# Nanobody swaps against an Asp23/Gls24 family protein

The target is an Asp23/Gls24 family envelope stress response protein from Eubacteriales.

Target sequence: MAVVIRNKFGAIAVNRIVLNKMVIEQLLEMEDELILCNKKGMPIKKNPTPFIDSDYYDAVELTERKNGVRIKISIIVIINSGKNIADITEQIMDRIEENFELLKLDKPRKISIYIKGIKREEIEKRNIEVVRRNV

Starting nanobody, numbered sequentially along the chain: EVQLVESGGGLVQPGGSLRLSCAASDYIIRFFPMGWYRQAPGKGREFVAAITSRGSTDYADSVKGRFTISRDNSKNTVYLQMNSLRAEDTAVYYCAAGLSYSDSDLYWGQGTQVTVSS

Computed backbone of the complex, before any changes:
């Protein structure tokens, strides 16, 4: 079933494949926080051009149902001292919901994030200054 | 349906500059990569440049250092700044949007002619 989006410039048919790619594009913007992987937890290689090939559909499954859209996401989370798994998963869900809102779509009925692995980034330096100044 | 409208083509001398614009009809385009292809007479379409939704760029080797792609999501527009133009840059330039994961599924504009001639 195609989803039709209408705005002041006209209408566009937004089908499952386009919505799925939109989700993938947003996740690829989080390359410092996650790596897309298949259901076996194997990282999906970065496409050498911006026009992404079909391998990324192995990481993101979008299903249209009568009661709403359902999204399954497979990732490896990249953790450093500043972010934990909860922060990263919340950011993913917030981005997806914001995108649907911008497109005038109901929020996804369900978003399932499957964390297939955890990658820890090591910090070699110890020169840290943390300052707060009130103005 | 998404529409892509190119403008800014024309006749220019070698070494000159042109700026192409591609306006998209729908804000959904801001979430997807956009780019430029070109087609010289008797040849297939060839990749020129692409830009992701967050601004990462890629260029064909033949245009690196001379062409710059940019986008303005507030205007839903992608630009191609073409400097140091050469005769081999003569082609119809097509705007493209990557709404799918295949080059065969790109959304295309109607094209704008660029002619580099002394």
């Amino acid at each position: 079933m195609a989803v039709v989006i209408r705005n002041k410039f006209g209408a566009i048919a937004v089908n499952r494949i386009v919505l799925n790619k939109m989700v993938i594009e947003q996740l690829l913007e989080m390359e410092d926080e996650l790596i897309l992987c298949n259901k076996k937890g194997m990282p999906i290689k970065k496409n050498p051009t911006p026009f992404i090939d079909s391998d990324y559909y192995d990481a993101v499954e979008l299903t249209e149902r009568k009661n709403g859209v359902r999204i399954k996401i497979s990732i490896i989370v990249i953790i450093n001292s500043g972010k934990n798994i909860a922060d990263i998963t919340e950011q993913i869900m917030d981005r997806i919901e914001e995108n649907f809102e911008l497109l005038k779509l109901d929020k996804p009925r369900k978003i399932s994030i499957y964390i297939k692995g955890i990658k820890r980034e090591e910090i070699e330096k110890r020169n840290i200054e943390v300052v707060r100044r009130n103005v | 349906e998404v529409q892509l409208v190119e403008s800014g083509g024309g006749l220019v001398q070698p070494g000159g500059s042109l700026r192409l614009s591609c306006a998209a009809s729908d804000y959904i385009i801001r979430f997807f990569p956009m780019g430029w292809y070109r087609q010289a007479p008797g040849k297939g379409r060839e990749f020129v440049a692409a830009i992701t939704s967050r601004g990462s760029t890629d260029y064909a080797d033949s245009v690196k250092g001379r062409f710059t792609i940019s986008r303005d999501n507030s205007k839903n527009t992608v630009y191609l700044q073409m400097n140091s133009l050469r005769a081999e840059d003569t082609a119809v330039y097509y705007c493209a949007a990557g709404l799918s994961y295949s080059d065969s599924d790109l959304y295309w504009g109607q094209g704008t002619q660029v002619t580099v001639s002394s």

All structures and binding outcomes here are computed predictions, and none comes from an assay.

## 1. G98M/S100Q

G98M/S100Q is expected to reduce affinity sharply relative to the starting design. In the binder's CDR3, Gly98 and Ser100 both hydrogen-bond through their backbones to target Lys21. The mutant has no reliable modelled placement, so its contacts are unknown. Longer side chains may disturb the loop shape those bonds need.

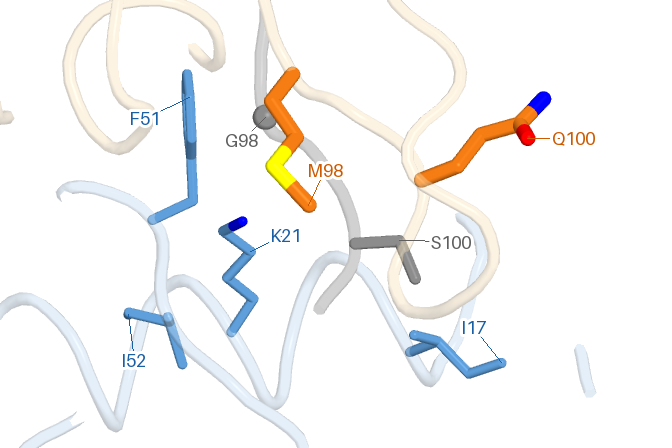
G98M/S100Q, with old side chains gray, new ones orange, and target Ile17, Lys21, Phe51 and Ile52 blue. Dashes in these pictures mark polar contacts in a single prediction; only those that persist from model to model count as bonds in the text.

## 2. G98Y/L99F

Lower affinity is also expected for G98Y/L99F. Before the swaps, binder Gly98 bonds to target Lys21, while its neighbor Leu99 only grazes target Val18 and Lys21. Again the complex cannot be modelled with confidence. Both mutants put a large residue in place of glycine, suggesting limited room at 98, though neither isolates that swap. The starting design remains the running best.

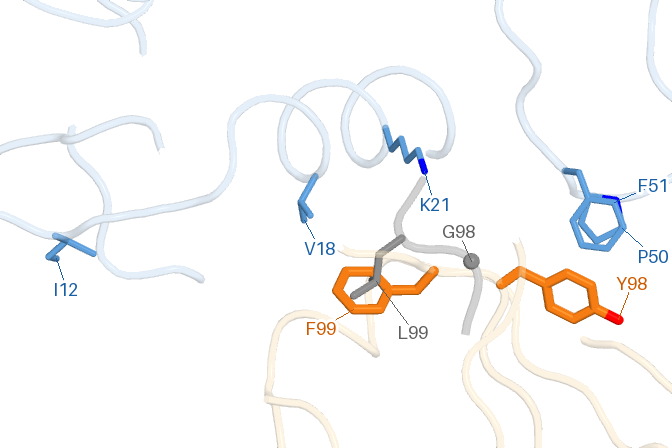
G98Y/L99F near target Val18, Lys21, Pro50 and Phe51.

## 3. I28M/T52R

I28M/T52R is expected to enhance affinity greatly and becomes the running best. In CDR2, binder Thr52 simply rests against target Pro50. Arg52 keeps that contact, hydrogen-bonds to the proline's backbone, lies along target Leu28 and Glu29, and forms a salt bridge with target Glu25. In CDR1, Met28 retains Ile28's contact with target Leu103 but not with Val14.

The binder repositions, and its Gly98 gives up the bond to target Lys21. A long, positive side chain suits the acidic patch, making Arg52 the likelier contributor, although the swaps are not tested separately.

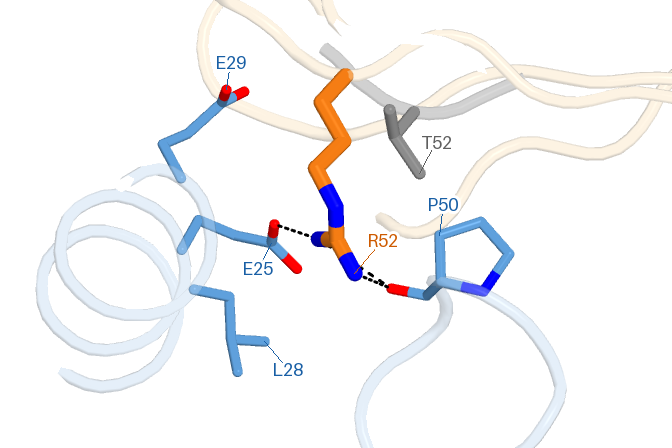
T52R with target Glu25, Leu28, Glu29 and Pro50.

## 4. Y27L/A50F

With Y27L/A50F, affinity is expected to fall below the running best. Binder Tyr27 touches target Leu103, whereas Leu27 finds no lasting partner. In CDR2, Ala50 sits against target Pro50 and Phe51, but Phe50 reaches only the proline. The binder moves, and its Arg52 loses hold of target Pro50. The added ring may be too bulky for this spot.

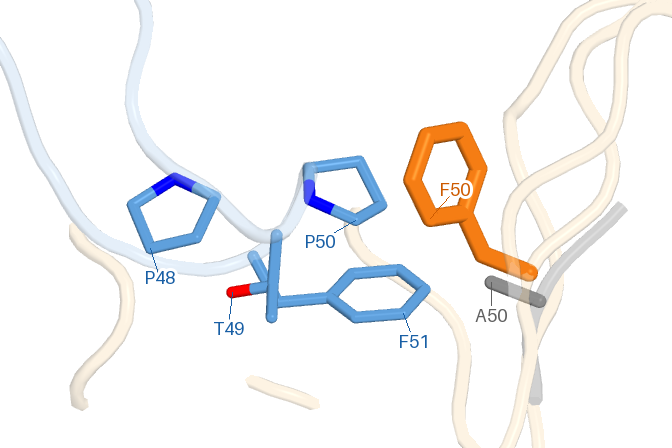
A50F beside target Pro48, Thr49, Pro50 and Phe51.

## 5. F31Y/R52S

A large drop in affinity is expected from F31Y/R52S. Binder Phe31, in CDR1, nestles among target Met22, Asn99, Leu102 and Leu103, a mostly hydrophobic site that may not welcome a hydroxyl. Serine at binder position 52 lacks the length and charge for arginine's salt bridge to target Glu25. No trustworthy complex emerges, and either swap could be responsible.

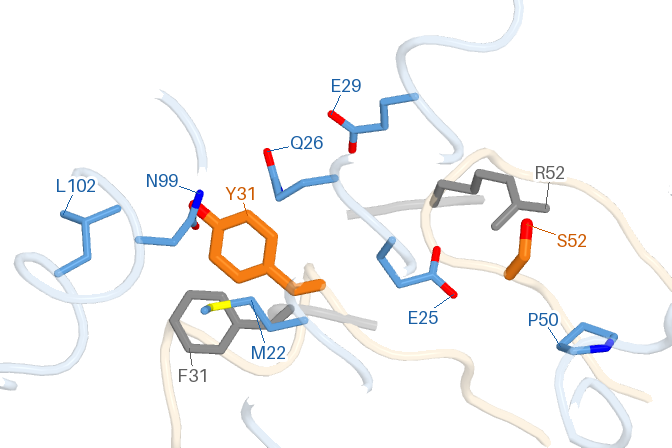
F31Y/R52S with target Met22, Glu25, Glu29, Pro50, Asn99 and Leu102.

## 6. Y27R/S102N

Y27R/S102N is expected to leave affinity essentially unchanged, and the running best stands. Binder Tyr27's contact with target Leu103 disappears, as does Ser102's faint contact from CDR3 with target Ile17 and Lys21. Neither replacement engages the target steadily, so these side chains seem to contribute little here. That also points toward A50F as the more costly swap in mutant 4.

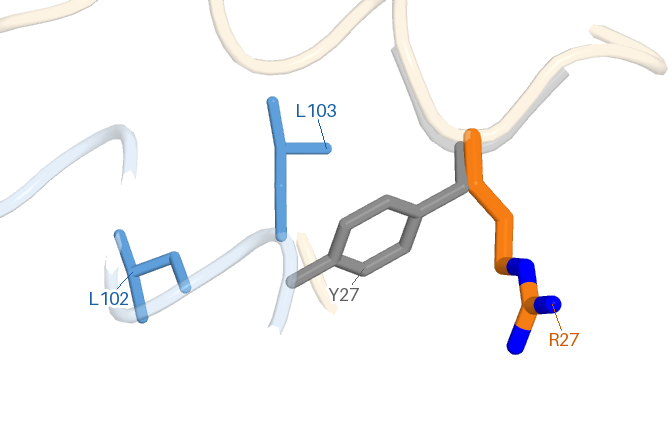
Y27R near target Leu102 and Leu103.

## 7. D58K/S100L

D58K/S100L is expected to enhance affinity, making it the new running best. In CDR2, binder Asp58 only skims target Pro50, while the longer Lys58 hydrogen-bonds to the backbone of target Pro48. Binder Leu100, like the serine before it, makes only glancing contact with target Val18 and Lys21. Binder Ser53 trades a bond to target Glu29 for bonds to Glu25. Replacing a negative charge with a positive one plausibly suits this acidic region, but the credit stays with the pair.

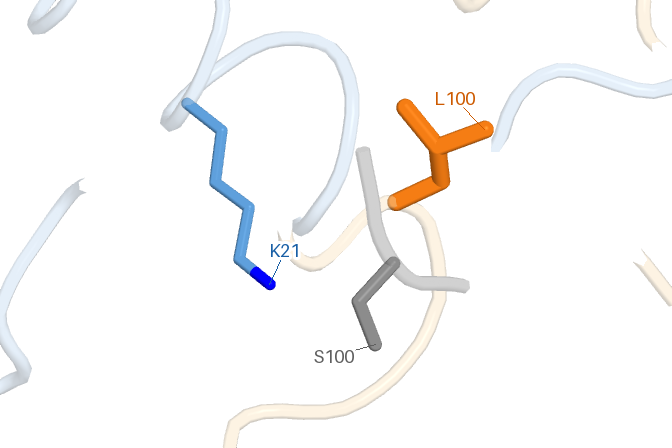
S100L beside target Lys21.

## 8. F32L/S53N

Swapping in F32L/S53N is expected to reduce affinity. Binder Phe32, in CDR1, spans target Val18, Lys21, Met22 and Ile52, and the smaller Leu32 reaches only Lys21. Binder Ser53 hydrogen-bonds to target Glu25 and Gln26. Asn53 keeps Gln26 and bonds through its backbone to Glu29, but lets go of Glu25. Both the reduced hydrophobic coverage and the altered bonding could matter.

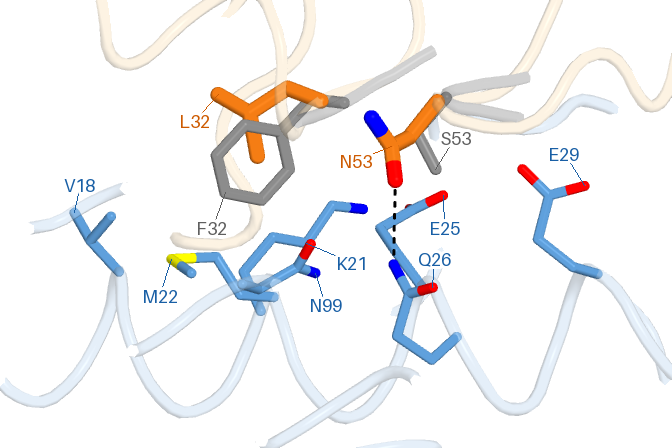
F32L/S53N with target Val18, Lys21, Met22, Glu25, Gln26 and Glu29.

## 9. F32P/L106T

For F32P/L106T, the expected loss of affinity is large. Proline removes binder Phe32's ring and constrains the CDR1 backbone. In CDR3, threonine puts a polar group where binder Leu106 meets target Phe51. The modelled complex is too uncertain to show which matters more.

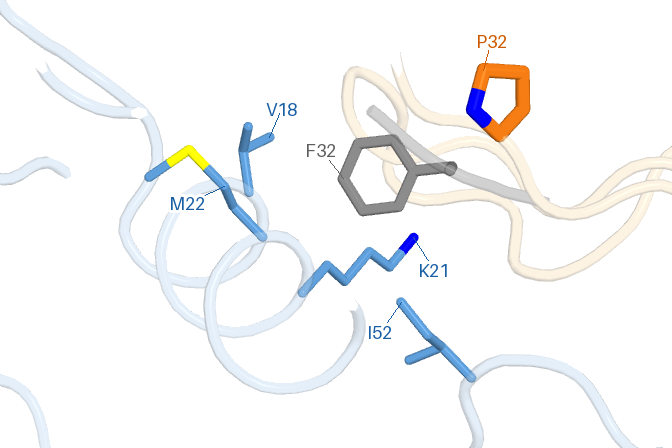
F32P with target Val18, Lys21, Met22 and Ile52.

## 10. D103R

No appreciable change in affinity is expected from D103R, which is not carried forward. Binder Asp103, in CDR3, forms a salt bridge with target Lys21 and a hydrogen bond with target Tyr57. Arg103 merely leans on Tyr57. The contacts do not explain why this charge reversal is tolerated, but the salt bridge appears dispensable.

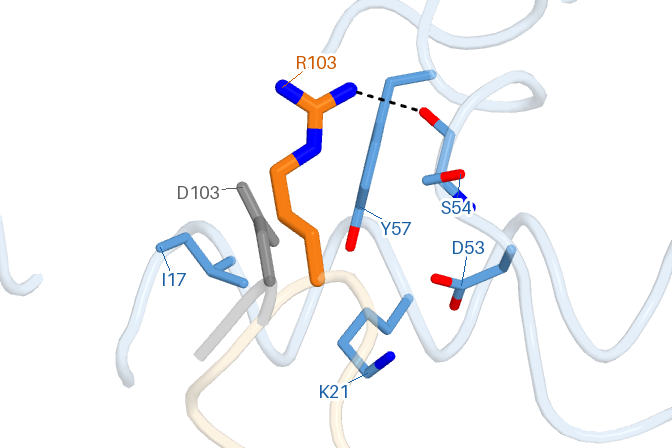
D103R near target Lys21, Asp53, Ser54 and Tyr57.

## 11. S53Y

S53Y on its own is expected to reduce affinity. Binder Ser53's bonds to target Glu25 and Gln26 give way to a backbone bond from Tyr53 to target Glu29. Next door, binder Arg54 loses contacts with target Gln26, Arg95 and Asn99. Asparagine also lost Glu25, so serine's small size probably lets CDR2 sit close against this helix.

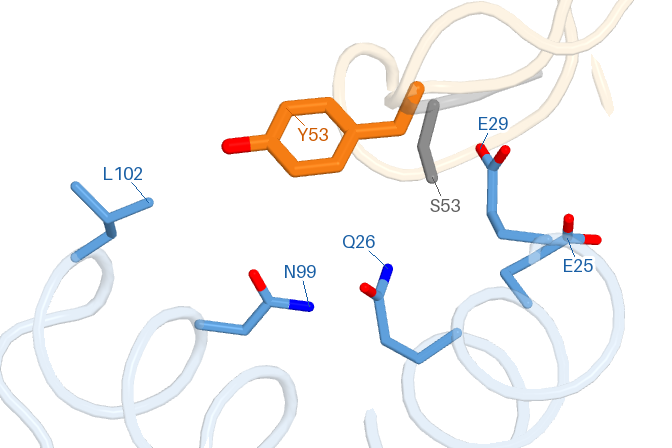
S53Y with target Glu25, Gln26, Glu29, Asn99 and Leu102.

## 12. L106A

L106A is expected to enhance affinity strongly and takes over as the running best. Binder Ala106 touches target Phe51 just as Leu106 does, and the contact changes lie elsewhere. Binder Asp26 now hydrogen-bonds to the backbones of target Phe9 and Ala11, and binder Met28 moves from target Leu103 to Ile5. Binder Phe32 releases target Val18 and Lys21.

A smaller side chain may let the binder settle with CDR1 against the target's N-terminal segment. Threonine is also smaller than leucine, but its polarity or the accompanying F32P could have masked any benefit in mutant 9.

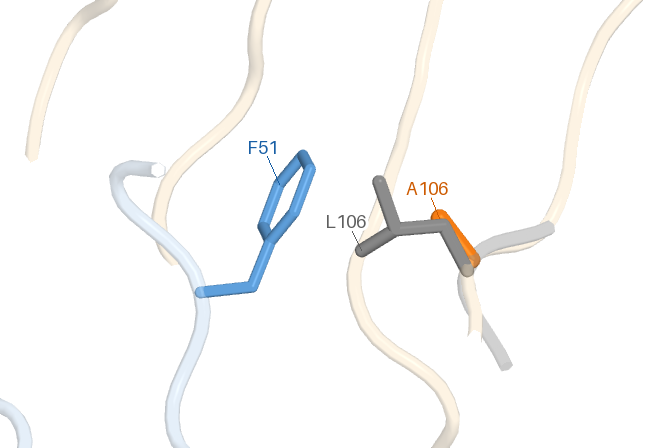
L106A beside target Phe51.

## 13. F31Y/R54Y

Affinity is expected to drop steeply with F31Y/R54Y. Binder Tyr31 keeps target Met22 but loses Phe31's contacts with Asn99, Leu102 and Leu103. In CDR2, binder Arg54 hydrogen-bonds to target Gln26 and forms a salt bridge with Glu98, despite the like charge of target Arg95 nearby. Tyr54 stays against target Glu29 and bonds to Asn99, but gives up Gln26 and Glu98. Both mutants containing F31Y fare poorly, though each also removes an arginine.

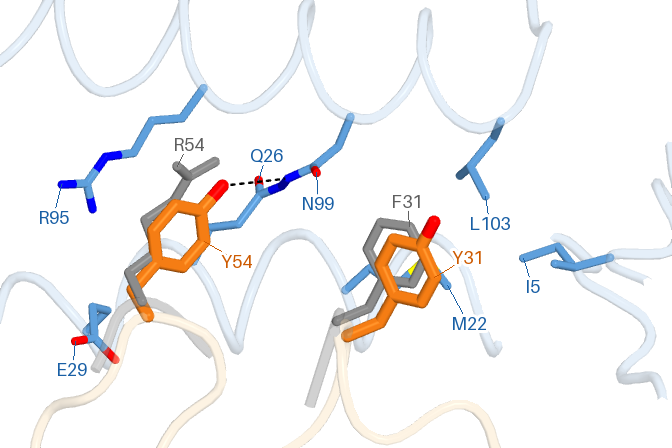
F31Y/R54Y with target Met22, Gln26, Glu29, Arg95, Asn99 and Leu103.

## 14. D26Y/R54T

D26Y/R54T is likewise expected to reduce affinity greatly. Binder Tyr26 only brushes target Val18, abandoning Asp26's bonds to Phe9 and Ala11. Binder Thr54 bonds to target Glu29 but lacks Arg54's links to Gln26 and Glu98. The binder slides, and its Met28 leaves target Ile5 and Ile12 for Val18 and Leu103. CDR1 and CDR2 each seem to lose an anchor.

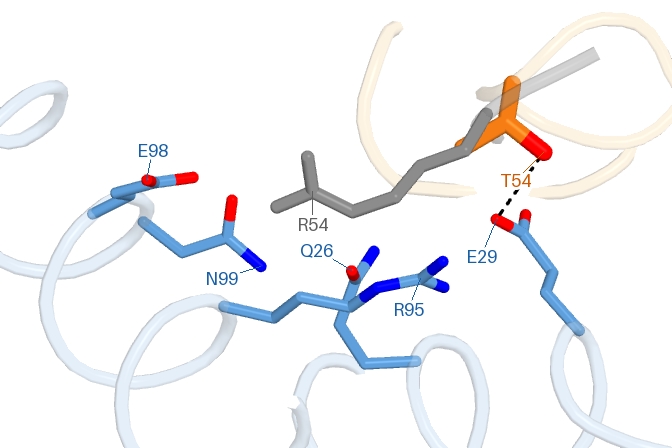
R54T with target Gln26, Glu29, Arg95, Glu98 and Asn99.

## 15. R52N/Y101F

Much weaker affinity is expected for R52N/Y101F, and the running best is kept. Neutral Asn52 cannot reproduce binder Arg52's salt bridge with target Glu25. In CDR3, binder Tyr101 lies against target Ala13, Asn15 and Val18 and hydrogen-bonds to the Ala13 backbone, and phenylalanine lacks its hydroxyl. The mutant cannot be placed reliably, echoing the earlier removal of Arg52, though Y101F may contribute.

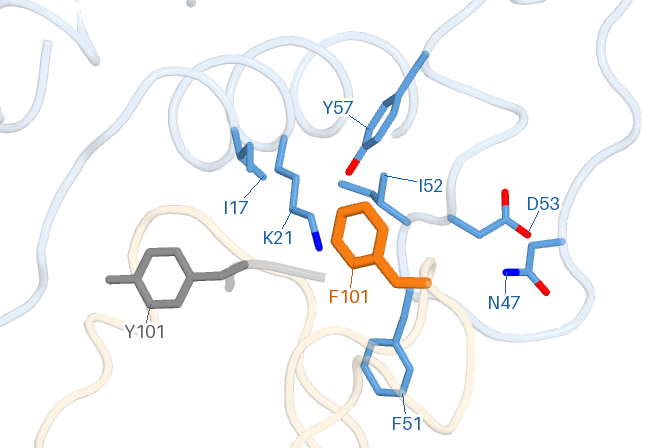
Y101F, with the mutant overlaid on the earlier design's pose, near target Ile17, Lys21, Phe51, Ile52, Asp53 and Tyr57.

## What the target wants

The best design overall is mutant 12, carrying I28M/T52R/D58K/S100L/L106A. Its complex is confidently modelled, and its predicted affinity is far above that of the starting design.

Final sequence: EVQLVESGGGLVQPGGSLRLSCAASDYMIRFFPMGWYRQAPGKGREFVAAIRSRGSTKYADSVKGRFTISRDNSKNTVYLQMNSLRAEDTAVYYCAAGLLYSDSDAYWGQGTQVTVSS

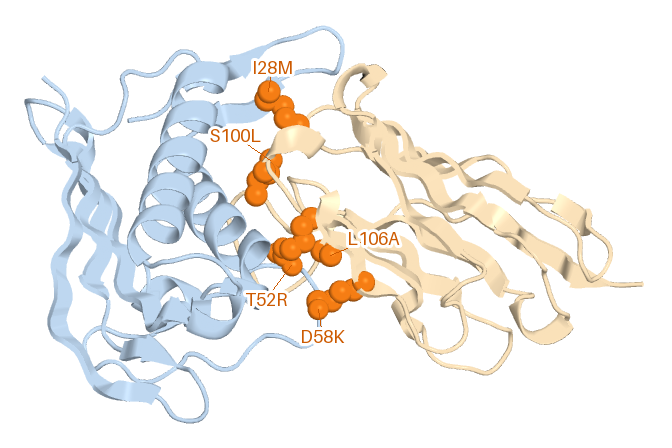
The final complex, with the target pale blue, the binder pale orange and side chains that differ from the start as orange spheres.

The predictions favor a positively charged CDR2 facing the target's glutamates. In the final model, binder Arg52 pairs with target Glu25, Arg54 with Glu98, and Lys58 with Glu31, while a small Ser53 bonds to target Glu25 and Gln26.

They also favor binder Phe31 in the hydrophobic site of target Met22, Leu102 and Leu103, with Phe32 alongside. Small residues at binder positions 50 and 106 suit target Pro50 and Phe51. Binder Asp26, Met28 and Tyr101 hold the target's N-terminal segment through backbone-directed hydrogen bonds and hydrophobic contact. Binder positions 27, 102 and 103 appear more tolerant.

The changes to avoid are removing the arginine at binder position 52 or 54, adding bulk at 50, 53 or 98, and replacing Asp26, Phe31 or Phe32. Only S53Y and L106A show a predicted effect on their own, so the other preferences are inferred from paired swaps and modelled contacts.